# Reading an antibody interface on a phage recombinase, mutation by mutation

The target is a phage recombinase of the RecA/RadA family from *Methanococcus maripaludis*, and the sequence used here may be only one domain of it. Proteins of this family bind DNA and drive strand exchange during recombination.

Target sequence: MSVPPISGTLPTAQAPNTLVQLSSGNIVPATAGTTPVIQGILSPSGTKDEDGNIAAGTMANMEWFGVQIVKIKDGETIVAGDLINADPTTFEAIKDNVNGVFEVVRVRGSYADVWFK

The site combines several surfaces. One loop carries two acids, Glu50 and Asp51, followed by Gly52 and Asn53. Lys73 adds a positive charge nearby, and a stretch from Asp87 to Glu92 offers threonines, Phe91 and more acid. The rest is less charged: Pro11, Thr12 and Ala13 in a loop, and Ser23, Asn26, Val28 and Pro29 in or beside strands.

The binder is an antibody Fv, with residues numbered sequentially along each chain.

Starting heavy and light chains: VH: EVQLQESGPSLVKPSQTLSLTCSVTGDSISSGYWSWIRKFPGNKLEYMGYISKGGRSYYHPSLKSRISITRDTSKNQYYLQLNSVTTEDTATYYCARIYDDYWGQGTSVTVSS VL: DIVLTQSPATLSVTPGDSVSLSCRASQSVLAGLHWYQQKSHESPRLLIKYSDILESGIPSRFSGSGSGTDFTLSINSVETEDFGMYFCQQVIGNIRTFGGGTKLEIK

Backbone model:
């Protein structure tokens, strides 16, 4: 039983497996901080630019339900059971058990499996 | 707390190279996207370019032939080099991190004989 | 090349007035437009991201709207600290570009 991703246009290039939200039918970076807005991850299935980012101005997909793979910001120490927030510049997962919004199920190297309910 | 500070000469002669340094504290420049922006007399802003966390640089097309943005991760600094300057390059130069709102205070550069 | 045209160039108002500032793009930038404020002798300050997302810490009297080529920054009941320059910035391309700016000044 699978839930389809949400498609939208991506105004600015962003790395796959990083945190996003919807705004006016576009997929844009998540809002970080003490009142985060995180709705899913940017699917790696989109068109990539020369840096490996999902290319600006293209149709992209947000994975928004179930266990999704999120890139962890380099240097973060995250374990299963932690809550995550978005890094304000890379939109990778950072540990935030105070303001974070989704639970880490497991960690695999530089990536976390995060449960989007 | 992330802080950015520009440094470099305040006066450069025409045809010379302008070299500026942005010193960053509070985060690693290997994480994030780091830009140079300038403000001309008359309150016009120009986005000059940036260096990505992977070390690749991107430049405004009008400057591409004479601009270079580089970094030194061991010093946590990134640099602007602008070749063959003219009086039209007189501006306040800012370093800034992309995606959030951290800017240096700006440094005034005059290009004059 | 994406050109952003801001109008008016100067807007003179009395504190308490509500105002709208326009930014038009030469081609669609989707919702990829930011708004900045810059007061004299200060660095630019981000107000609005991606057309209509208010930056944290920015007063709710600021709002943004638009998509594609036509964008508006609205200030509901201008306060004395709001006077200064306002710039739109497109963020869809590899290189961002700024509009020419609107000066908001006291009447």
């Amino acid at each position: 039983m699978s839930v389809p991703p949400i498609s939208g246009t991506l105004p600015t290039a962003q790395a796959p497996n990083t945190l996003v939200q919807l705004s006016s039918g576009n997929i844009v970076p998540a809002t970080a901080g003490t009142t985060p807005v995180i709705q899913g991850i940017l699917s790696p299935s989109g068109t990539k630019d020369e840096d490996g980012n999902i290319a600006a101005g293209t149709m992209a997909n947000m994975e928004w339900f179930g266990v999704q793979i999120v890139k962890i910001k380099d240097g973060e120490t995250i374990v299963a059971g932690d809550l995550i927030n978005a890094d304000p510049t890379t939109f990778e997962a950072i540990k935030d058990n105070v303001n974070g919004v989704f639970e880490v199920v497991r960690v695999r190297g530089s990536y976390a499996d995060v449960w989007f309910k | 707390e992330v802080q950015l500070q520009e440094s470099g000469p305040s006066l450069v002669k025409p045809s010379q190279t302008l070299s500026l340094t942005c010193s960053v504290t509070g985060d690693s420049i290997s994480s994030g996207y780091w830009s140079w922006i300038r403000k001309f007399p008359g309150n016009k802003l120009e986005y000059m370019g940036y260096i990505s966390k992977g070390g690749r640089s991107y430049y405004h097309p009008s400057l591409k032939s004479r601009i270079s943005i580089t970094r030194d991760t061991s010093k946590n600094q990134y640099y602007l080099q602008l070749n063959s300057v003219t009086t039209e390059d007189t501006a306040t130069y800012y370093c800034a991190r992309i995606y959030d709102d951290y800017w240096g205070q700006g440094t005034s550069v005059t290009v004059s004989s | 090349d994406i050109v952003l045209t801001q109008s008016p160039a100067t807007l003179s108002v009395t504190p308490g007035d509500s105002v709208s500032l326009s930014c038009r793009a030469s081609q669609s930038v989707l919702a990829g437009l930011h708004w900045y404020q810059q007061k004299s002798h200060e660095s630019p300050r981000l107000l609005i991201k991606y057309s209509d997302i208010l930056e944290s810490g920015i007063p709710s009297r600021f709002s943004g709207s638009g998509s594609g080529t036509d964008f508006t920054l609205s200030i509901n009941s201008v306060e004395t600290e709001d006077f200064g320059m306002y710039f739109c910035q497109q963020v869809i391309g590899n290189i961002r570009t700024f509009g020419g700016g609107t000066k908001l000044e006291i009447k």

In the starting model, the heavy chain covers the acidic loop and the threonines, while the light chain covers Pro11, Thr12 and the neighboring strands. No experiment stands behind any of this: the structures and the effects on binding are all computed. Each round changes the incumbent, the best design so far, and is compared with it.

## Heavy p.Tyr33Glu + heavy p.Arg97Leu

Heavy Tyr33, in CDR-H1, makes only slight contact with target Thr89. Heavy Arg97, in CDR-H3, lies against the same threonine. The first mutation brings in a negative charge; the second removes a positive one.

The pair is predicted to weaken binding, and the incumbent stays. Leu97 still rests on Thr89, but Glu33 now sits near target Asp51, and the salt bridge from heavy Lys53 to Glu92 is gone. Placing acid near acid is a likely part of the problem, though the two mutations are not separated.

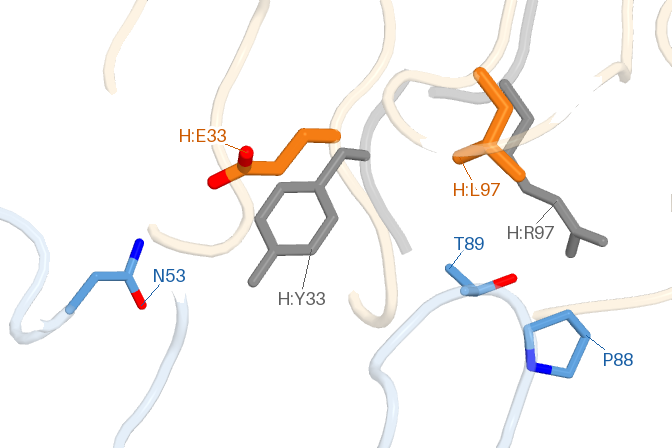
Heavy p.Arg97Leu and p.Tyr33Glu near target Asn53, Pro88 and Thr89, with the old side chains in gray, the new ones in orange and the target's residues in blue. In every panel, a dashed line is a polar contact in that particular model; the text counts only contacts that most of the models share.

## Heavy p.Arg56Trp + heavy p.Tyr58Gln

Both residues are in CDR-H2, facing the acidic loop. Heavy Arg56 forms a salt bridge with target Asp51, and heavy Tyr58 hydrogen-bonds the same residue. Tryptophan is large and uncharged; glutamine is polar but not aromatic.

The calculation strongly disfavors this pair. The model cannot place the variant reliably, so there are no new contacts to interpret. Losing arginine's charge opposite an acid may contribute.

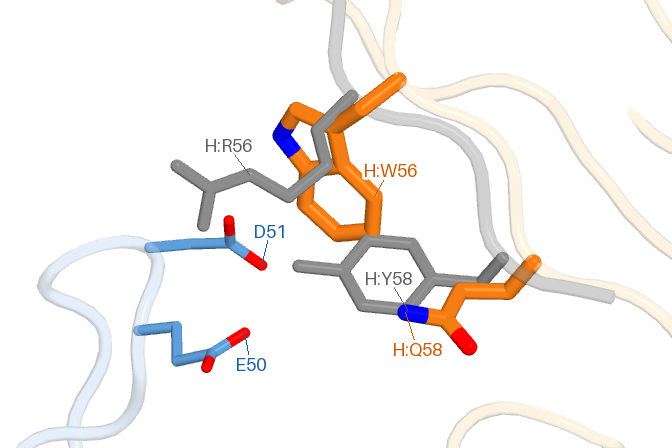
Heavy p.Arg56Trp and p.Tyr58Gln beside target Glu50 and Asp51.

## Heavy p.Arg56Asn + heavy p.Tyr58Gly

The same two positions change again, from the same incumbent and the same contacts with Asp51. Asparagine is small and polar, while glycine has no side chain at all.

This version also comes out behind in the prediction, though not by as much. Asn56 keeps a hydrogen bond to Asp51, but Gly58 has no steady contact with the target. One hydrogen bond probably does not replace a salt bridge and a tyrosine together.

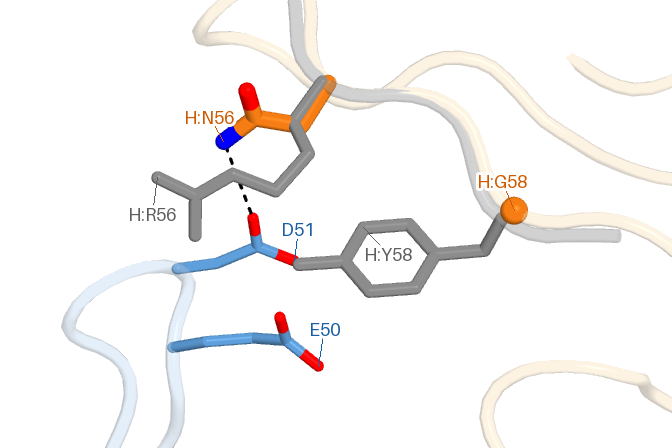
Heavy p.Arg56Asn and p.Tyr58Gly beside target Glu50 and Asp51.

## Heavy p.Gly32Tyr + light p.Tyr50Val

Heavy Gly32, in CDR-H1, just grazes target Thr89 and Thr90. Light Tyr50, in CDR-L2, does much more, lying across Thr12, Val28 and Pro29. One mutation adds a bulky ring and the other removes one.

The pair is expected to reduce affinity greatly. No trustworthy placement emerges, so the contacts cannot say which change matters more. Valine offers less surface than tyrosine, which may be one cost.

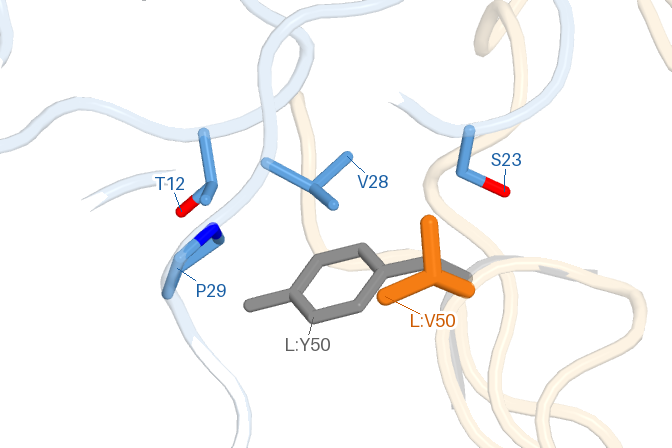
Light p.Tyr50Val, laid onto the earlier design's pose, near target Thr12, Ser23, Val28 and Pro29.

## Heavy p.Ser31Ile + heavy p.Tyr99Ser

Heavy Ser31, in CDR-H1, lies at the edge of Lys73 and Thr90. Heavy Tyr99, in CDR-H3, rests on Thr89 and Phe91. A small polar residue becomes greasy, and an aromatic one becomes small and polar.

The predicted effect is strongly negative. Again the model has no dependable arrangement to show. Serine cannot cover Phe91 as a tyrosine ring does, but the isoleucine could be equally to blame.

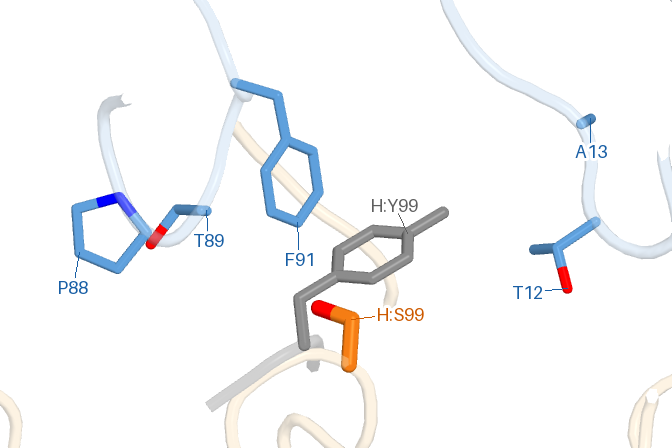
Heavy p.Tyr99Ser near target Thr12, Ala13, Pro88, Thr89 and Phe91.

## Light p.Lys49Tyr + light p.Ile53Thr

Light Lys49 is a framework residue next to CDR-L2, with a faint contact to target Thr31. Light Ile53, within CDR-L2, lightly meets Gln21, Ser23 and Val28.

The calculation puts this variant far behind the incumbent. Its pose is too uncertain to read, and such light starting contacts do not explain so large a drop.

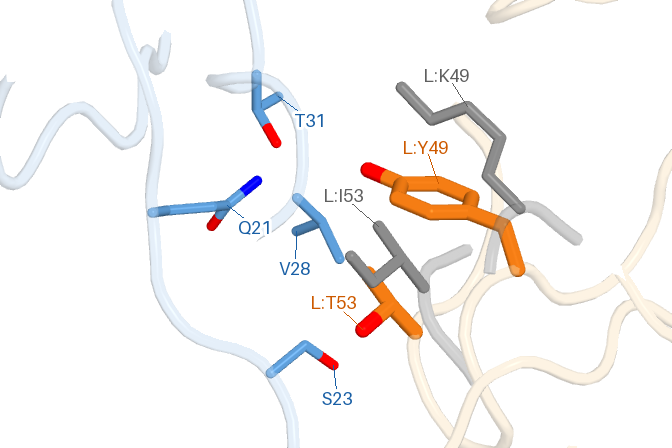
Light p.Ile53Thr and p.Lys49Tyr near target Gln21, Ser23, Val28 and Thr31.

## Heavy p.Tyr33Asn + light p.Ala31Gln

Heavy Tyr33 returns, still with its slight touch on Thr89. Light Ala31, in CDR-L1, sits close to target Pro11 and Asn26. Asparagine replaces an aromatic ring, while glutamine adds length and polarity.

Predicted binding falls sharply. The variant has no reliable pose, so the cause stays open; a longer side chain at light position 31 may simply fit poorly.

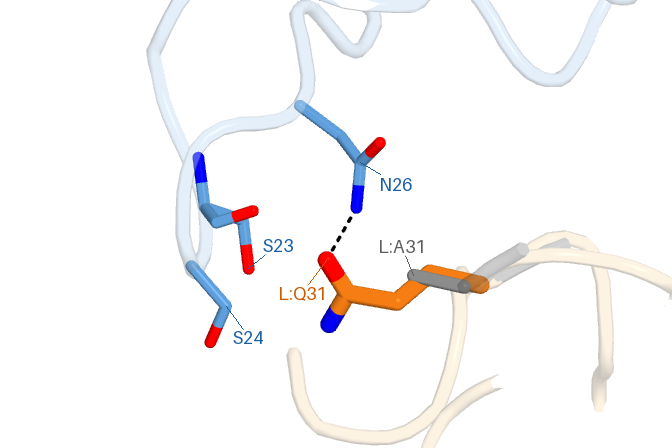
Light p.Ala31Gln near target Ser23, Ser24 and Asn26.

## Light p.Asp52Asn + light p.Gly93Gln

Light Asp52, in CDR-L2, hydrogen-bonds target Ser23 and Ser24. Light Gly93, in CDR-L3, has no steady partner on the target.

The prediction finds little to separate this variant from the incumbent, which is kept. Asn52 bonds to the same two serines, and Gln93 gains no steady contact. The serines are uncharged, so a neutral polar side chain plausibly serves as well as an acid.

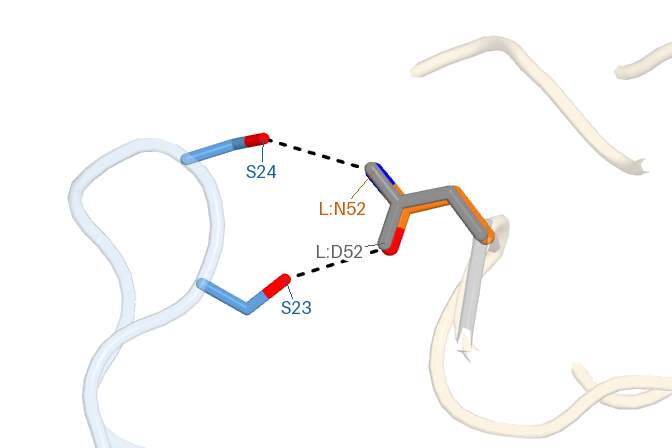
Light p.Asp52Asn beside target Ser23 and Ser24.

## Heavy p.Ser31Gly + light p.Ile53Asn

Heavy Ser31 still borders Lys73 and Thr90, and light Ile53 still brushes Gln21, Ser23 and Val28. This time the heavy position loses its side chain and the light one becomes polar.

The pair is heavily disfavored by the calculation. Without a reliable pose, neither mutation can be singled out, and the modest contacts of the old residues do not account for the size of the fall.

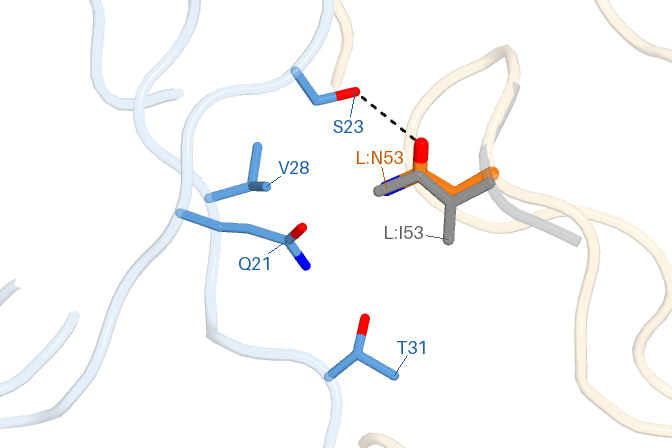
Light p.Ile53Asn near target Gln21, Ser23, Val28 and Thr31.

## Heavy p.Gly54Arg + light p.Val91Ser

Heavy Gly54, in CDR-H2, has no steady contact, though the acidic loop is close. Light Val91, in CDR-L3, hydrogen-bonds Thr12 through its backbone.

This pair is predicted to strengthen binding, and both mutations are carried forward in a new incumbent. Arg54 lies against Asp51 and hydrogen-bonds the backbone of Glu50 and Asp51, while the side chain of Ser91 does the same to the backbone of Pro11. A positive charge beside two acids is a sensible reason for the gain, but serine's share is unknown. There is some reshuffling too: heavy Arg56 gives up its salt bridge with Asp51, and the backbone of heavy Ser31 now bonds to Thr89.

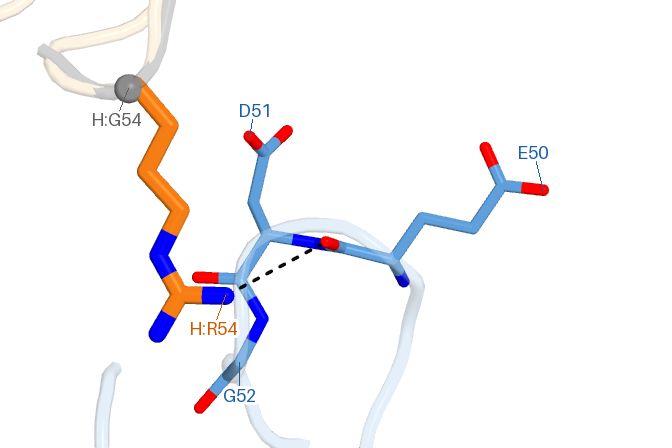
Heavy p.Gly54Arg near target Glu50, Asp51 and Gly52.

## Heavy p.Arg97Tyr + light p.Ile92Arg

In the new incumbent, heavy Arg97 still rests on Thr89. Light Ile92, in CDR-L3, now sits on Ala56. The mutations put an aromatic ring in the first place and a long, charged chain in the second.

The variant comes out behind in the prediction. Tyr97 keeps Thr89 and hydrogen-bonds its backbone, yet Arg92 only skims Pro11, Ala56 and Gly57. A charged residue is probably a poor match for that mostly nonpolar patch. The heavy Lys53 salt bridge with Glu92 also disappears.

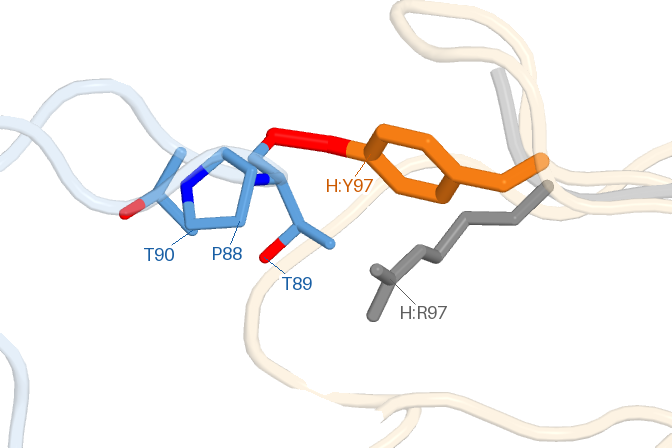
Heavy p.Arg97Tyr near target Pro88, Thr89 and Thr90.

## Heavy p.Tyr99Ser + light p.Ala31Thr

Heavy Tyr99 touches Thr89 and Phe91 and hydrogen-bonds the backbone of Ala13. Light Ala31 rests on Pro11 and Asn26. Both positions receive small polar residues.

Affinity is expected to drop. Ser99 has only faint contact with Pro88 and Thr89, whereas Thr31 gains hydrogen bonds to Asn26. The lost aromatic surface may outweigh those bonds, though the pairing leaves this unproven.

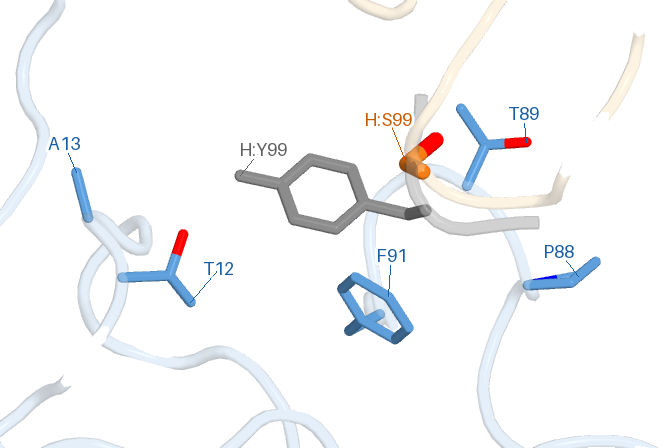
Heavy p.Tyr99Ser near target Thr12, Ala13, Pro88, Thr89 and Phe91.

## Heavy p.Arg56His + light p.Ile92Phe

Heavy Arg56 now pairs with Glu50 in a salt bridge, and light Ile92 covers Ala56. Histidine is shorter than arginine but still polar; phenylalanine is larger than isoleucine and aromatic.

The calculation favors this pair by a wide margin. Both mutations join p.Gly54Arg and p.Val91Ser in the new incumbent. His56 touches Glu50 and Asp51 and hydrogen-bonds Asp51, heavy Tyr58 gains a bond to Glu50, and Phe92 spreads over Pro11, Ala56 and Gly57. The broader nonpolar contact is a plausible contributor, but the two mutations are never tested apart.

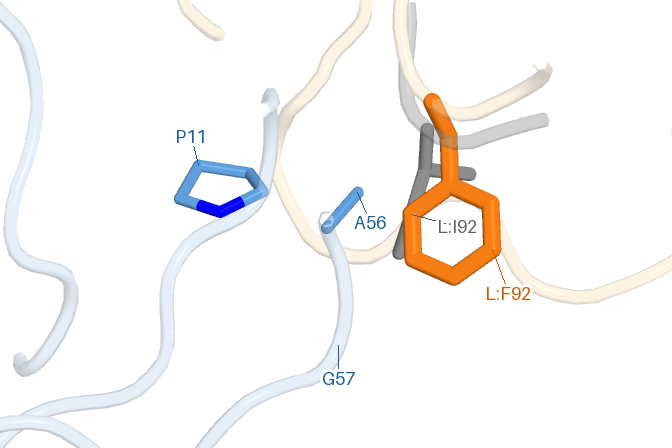
Light p.Ile92Phe near target Pro11, Ala56 and Gly57.

## Heavy p.Ser31Tyr + light p.Ala31Ile

The backbone of heavy Ser31 hydrogen-bonds Thr89, and light Ala31 rests on Pro11. Both side chains become much larger.

The predicted effect is negative. Tyr31 reaches Lys73 and Asp74, and Ile31 spreads over Pro11, Ser23, Asn26 and Val28. Meanwhile, light Asp52 loses its bonds to Ser23 and Ser24, and light Lys49 loses Thr31. The added bulk may disturb those neighbors, so more contact here does not mean a better score.

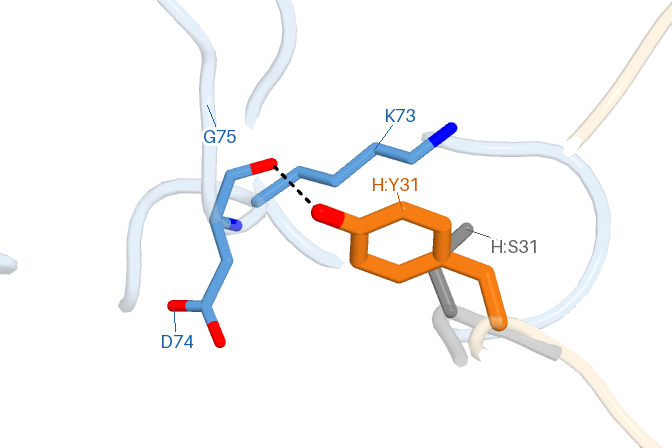
Heavy p.Ser31Tyr near target Lys73, Asp74 and Gly75.

## Light p.Ala31Ile + light p.Ser91Val

Light Ala31 again starts on Pro11. Light Ser91 has only loose contact with Pro11 and Thr12, and this mutation restores the valine of the starting design.

The variant falls well behind the incumbent in the prediction. Ile31 makes the same broad contacts as before, and Val91 recovers its backbone bond to Thr12. However, the bonds from heavy Ser31 to Thr89, light Lys49 to Thr31 and light Asp52 to Ser24 are lost. The larger side chain at position 31 is again a suspect, with valine's part unresolved.

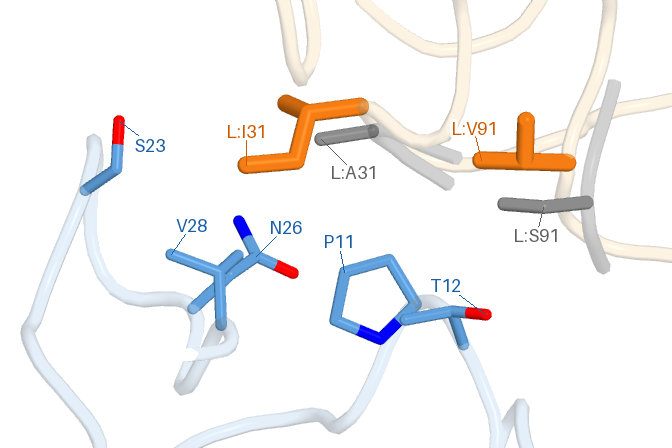
Light p.Ala31Ile and p.Ser91Val near target Pro11, Thr12, Ser23, Asn26 and Val28.

## Heavy p.Asp100His + light p.Tyr50Phe

Heavy Asp100, in CDR-H3, is at the margin of Pro88 and Thr89. Light Tyr50 covers Val28 and Pro29. Phenylalanine keeps the ring there and drops only the hydroxyl.

Modelled binding weakens severely. The pose is unreliable, so the contacts do not explain why; either the lost hydroxyl or the new histidine could matter.

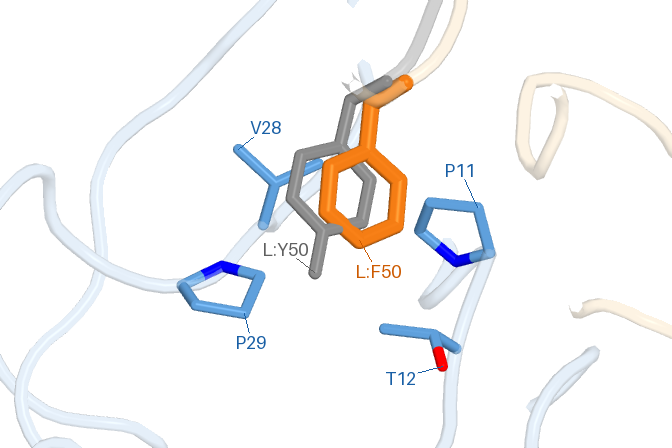
Light p.Tyr50Phe, laid onto the earlier design's pose, near target Pro11, Thr12, Val28 and Pro29.

## Heavy p.Ser31Tyr + light p.Ala31Thr

Heavy Ser31 is bonded to Thr89 through its backbone, and light Ala31 lies on Pro11. The tyrosine has appeared before, now with a smaller, polar partner.

This pair, too, is disfavored by the calculation. Tyr31 again reaches Lys73 and Asp74, and Thr31 hydrogen-bonds Asn26. These new contacts evidently do not pay off in the prediction, and they do not show why.

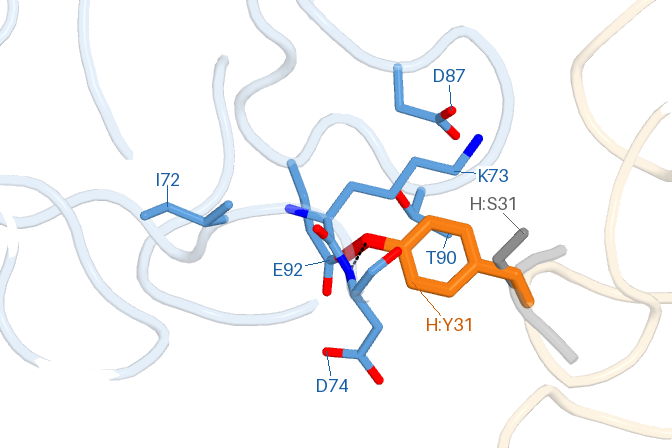
Heavy p.Ser31Tyr near target Ile72, Lys73, Asp74, Asp87, Thr90 and Glu92.

## Heavy p.Tyr99Gly + light p.Asp52Asn

Heavy Tyr99 covers Thr89 and Phe91, and light Asp52 bonds to Ser23 and Ser24. Glycine removes the first side chain entirely; asparagine removes only a charge.

The computed ranking hardly moves, and the incumbent remains. Gly99 has just a trace of contact with Pro88, and Asn52 keeps Ser23 alone. Heavy Tyr33 gains a bond to Asn53 and light Tyr50 gains contact with Pro11, which might compensate, but the contacts do not settle it.

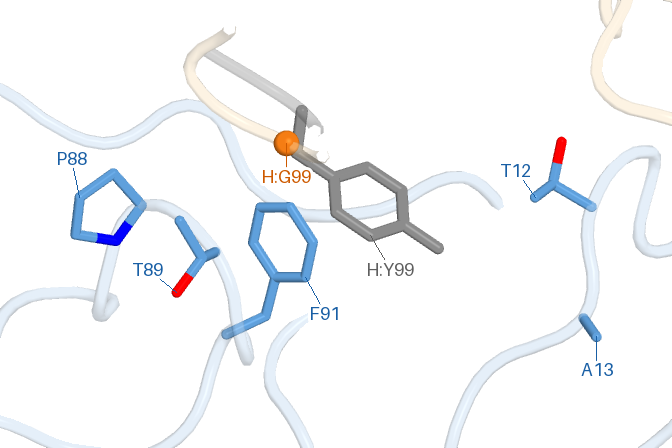
Heavy p.Tyr99Gly near target Thr12, Ala13, Pro88, Thr89 and Phe91.

## The best design

The best design carries heavy p.Gly54Arg + p.Arg56His and light p.Val91Ser + p.Ile92Phe. It is predicted to bind far better than the starting design.

Final heavy and light chains: VH: EVQLQESGPSLVKPSQTLSLTCSVTGDSISSGYWSWIRKFPGNKLEYMGYISKRGHSYYHPSLKSRISITRDTSKNQYYLQLNSVTTEDTATYYCARIYDDYWGQGTSVTVSS VL: DIVLTQSPATLSVTPGDSVSLSCRASQSVLAGLHWYQQKSHESPRLLIKYSDILESGIPSRFSGSGSGTDFTLSINSVETEDFGMYFCQQSFGNIRTFGGGTKLEIK

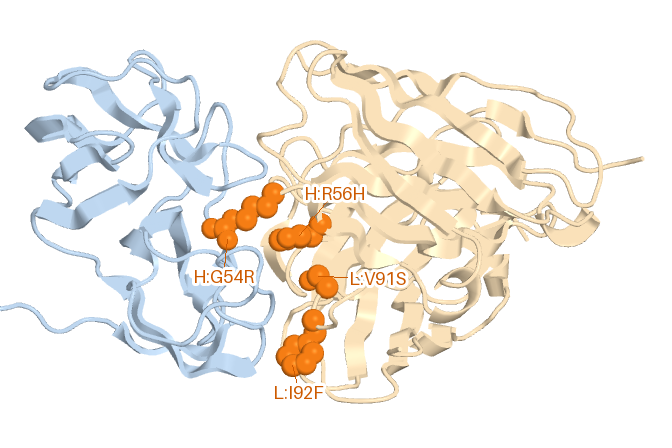
The whole final complex, with the target in pale blue, the binder in pale orange and the side chains that differ from the start as orange spheres.

## What this target wants from a binder

Against the acidic loop, the predictions favor a polar or positive CDR-H2. Arginine at heavy 54 and histidine at heavy 56 both belong to winning pairs, and in the final model they meet Glu50 and Asp51 alongside Tyr58. Tryptophan and asparagine at 56 fare worse, though always with Tyr58 changed too. Heavy Lys53, paired with Glu92, and Asp27, paired with Lys73, also match charge to charge. An acid at heavy 33, near Asp51, is best avoided.

Around Pro11, Ala56 and Gly57, the predictions favor a broad nonpolar side chain at light 92: phenylalanine appears in a winning pair and arginine in a losing one. Light 50 seems to want its tyrosine, since both valine and phenylalanine come in losing pairs. Light 31 seems best left as small alanine, as glutamine, threonine and isoleucine all do worse in their pairs. Light Ile53 is also safer kept.

At light 52, the need is for a polar side chain facing Ser23 and Ser24, and asparagine appears to do about as well as aspartate. Heavy Ser31 is best kept small but not removed: glycine, isoleucine and tyrosine all lose in combination. Heavy Arg97, against Thr89, also looks worth keeping.

Heavy Tyr99 calls for more caution. Serine there loses twice, yet glycine leaves the ranking nearly unchanged, so its contacts with Thr89 and Phe91 may matter less than they appear to. Because every round pairs two mutations, these are leanings to test singly, not settled rules.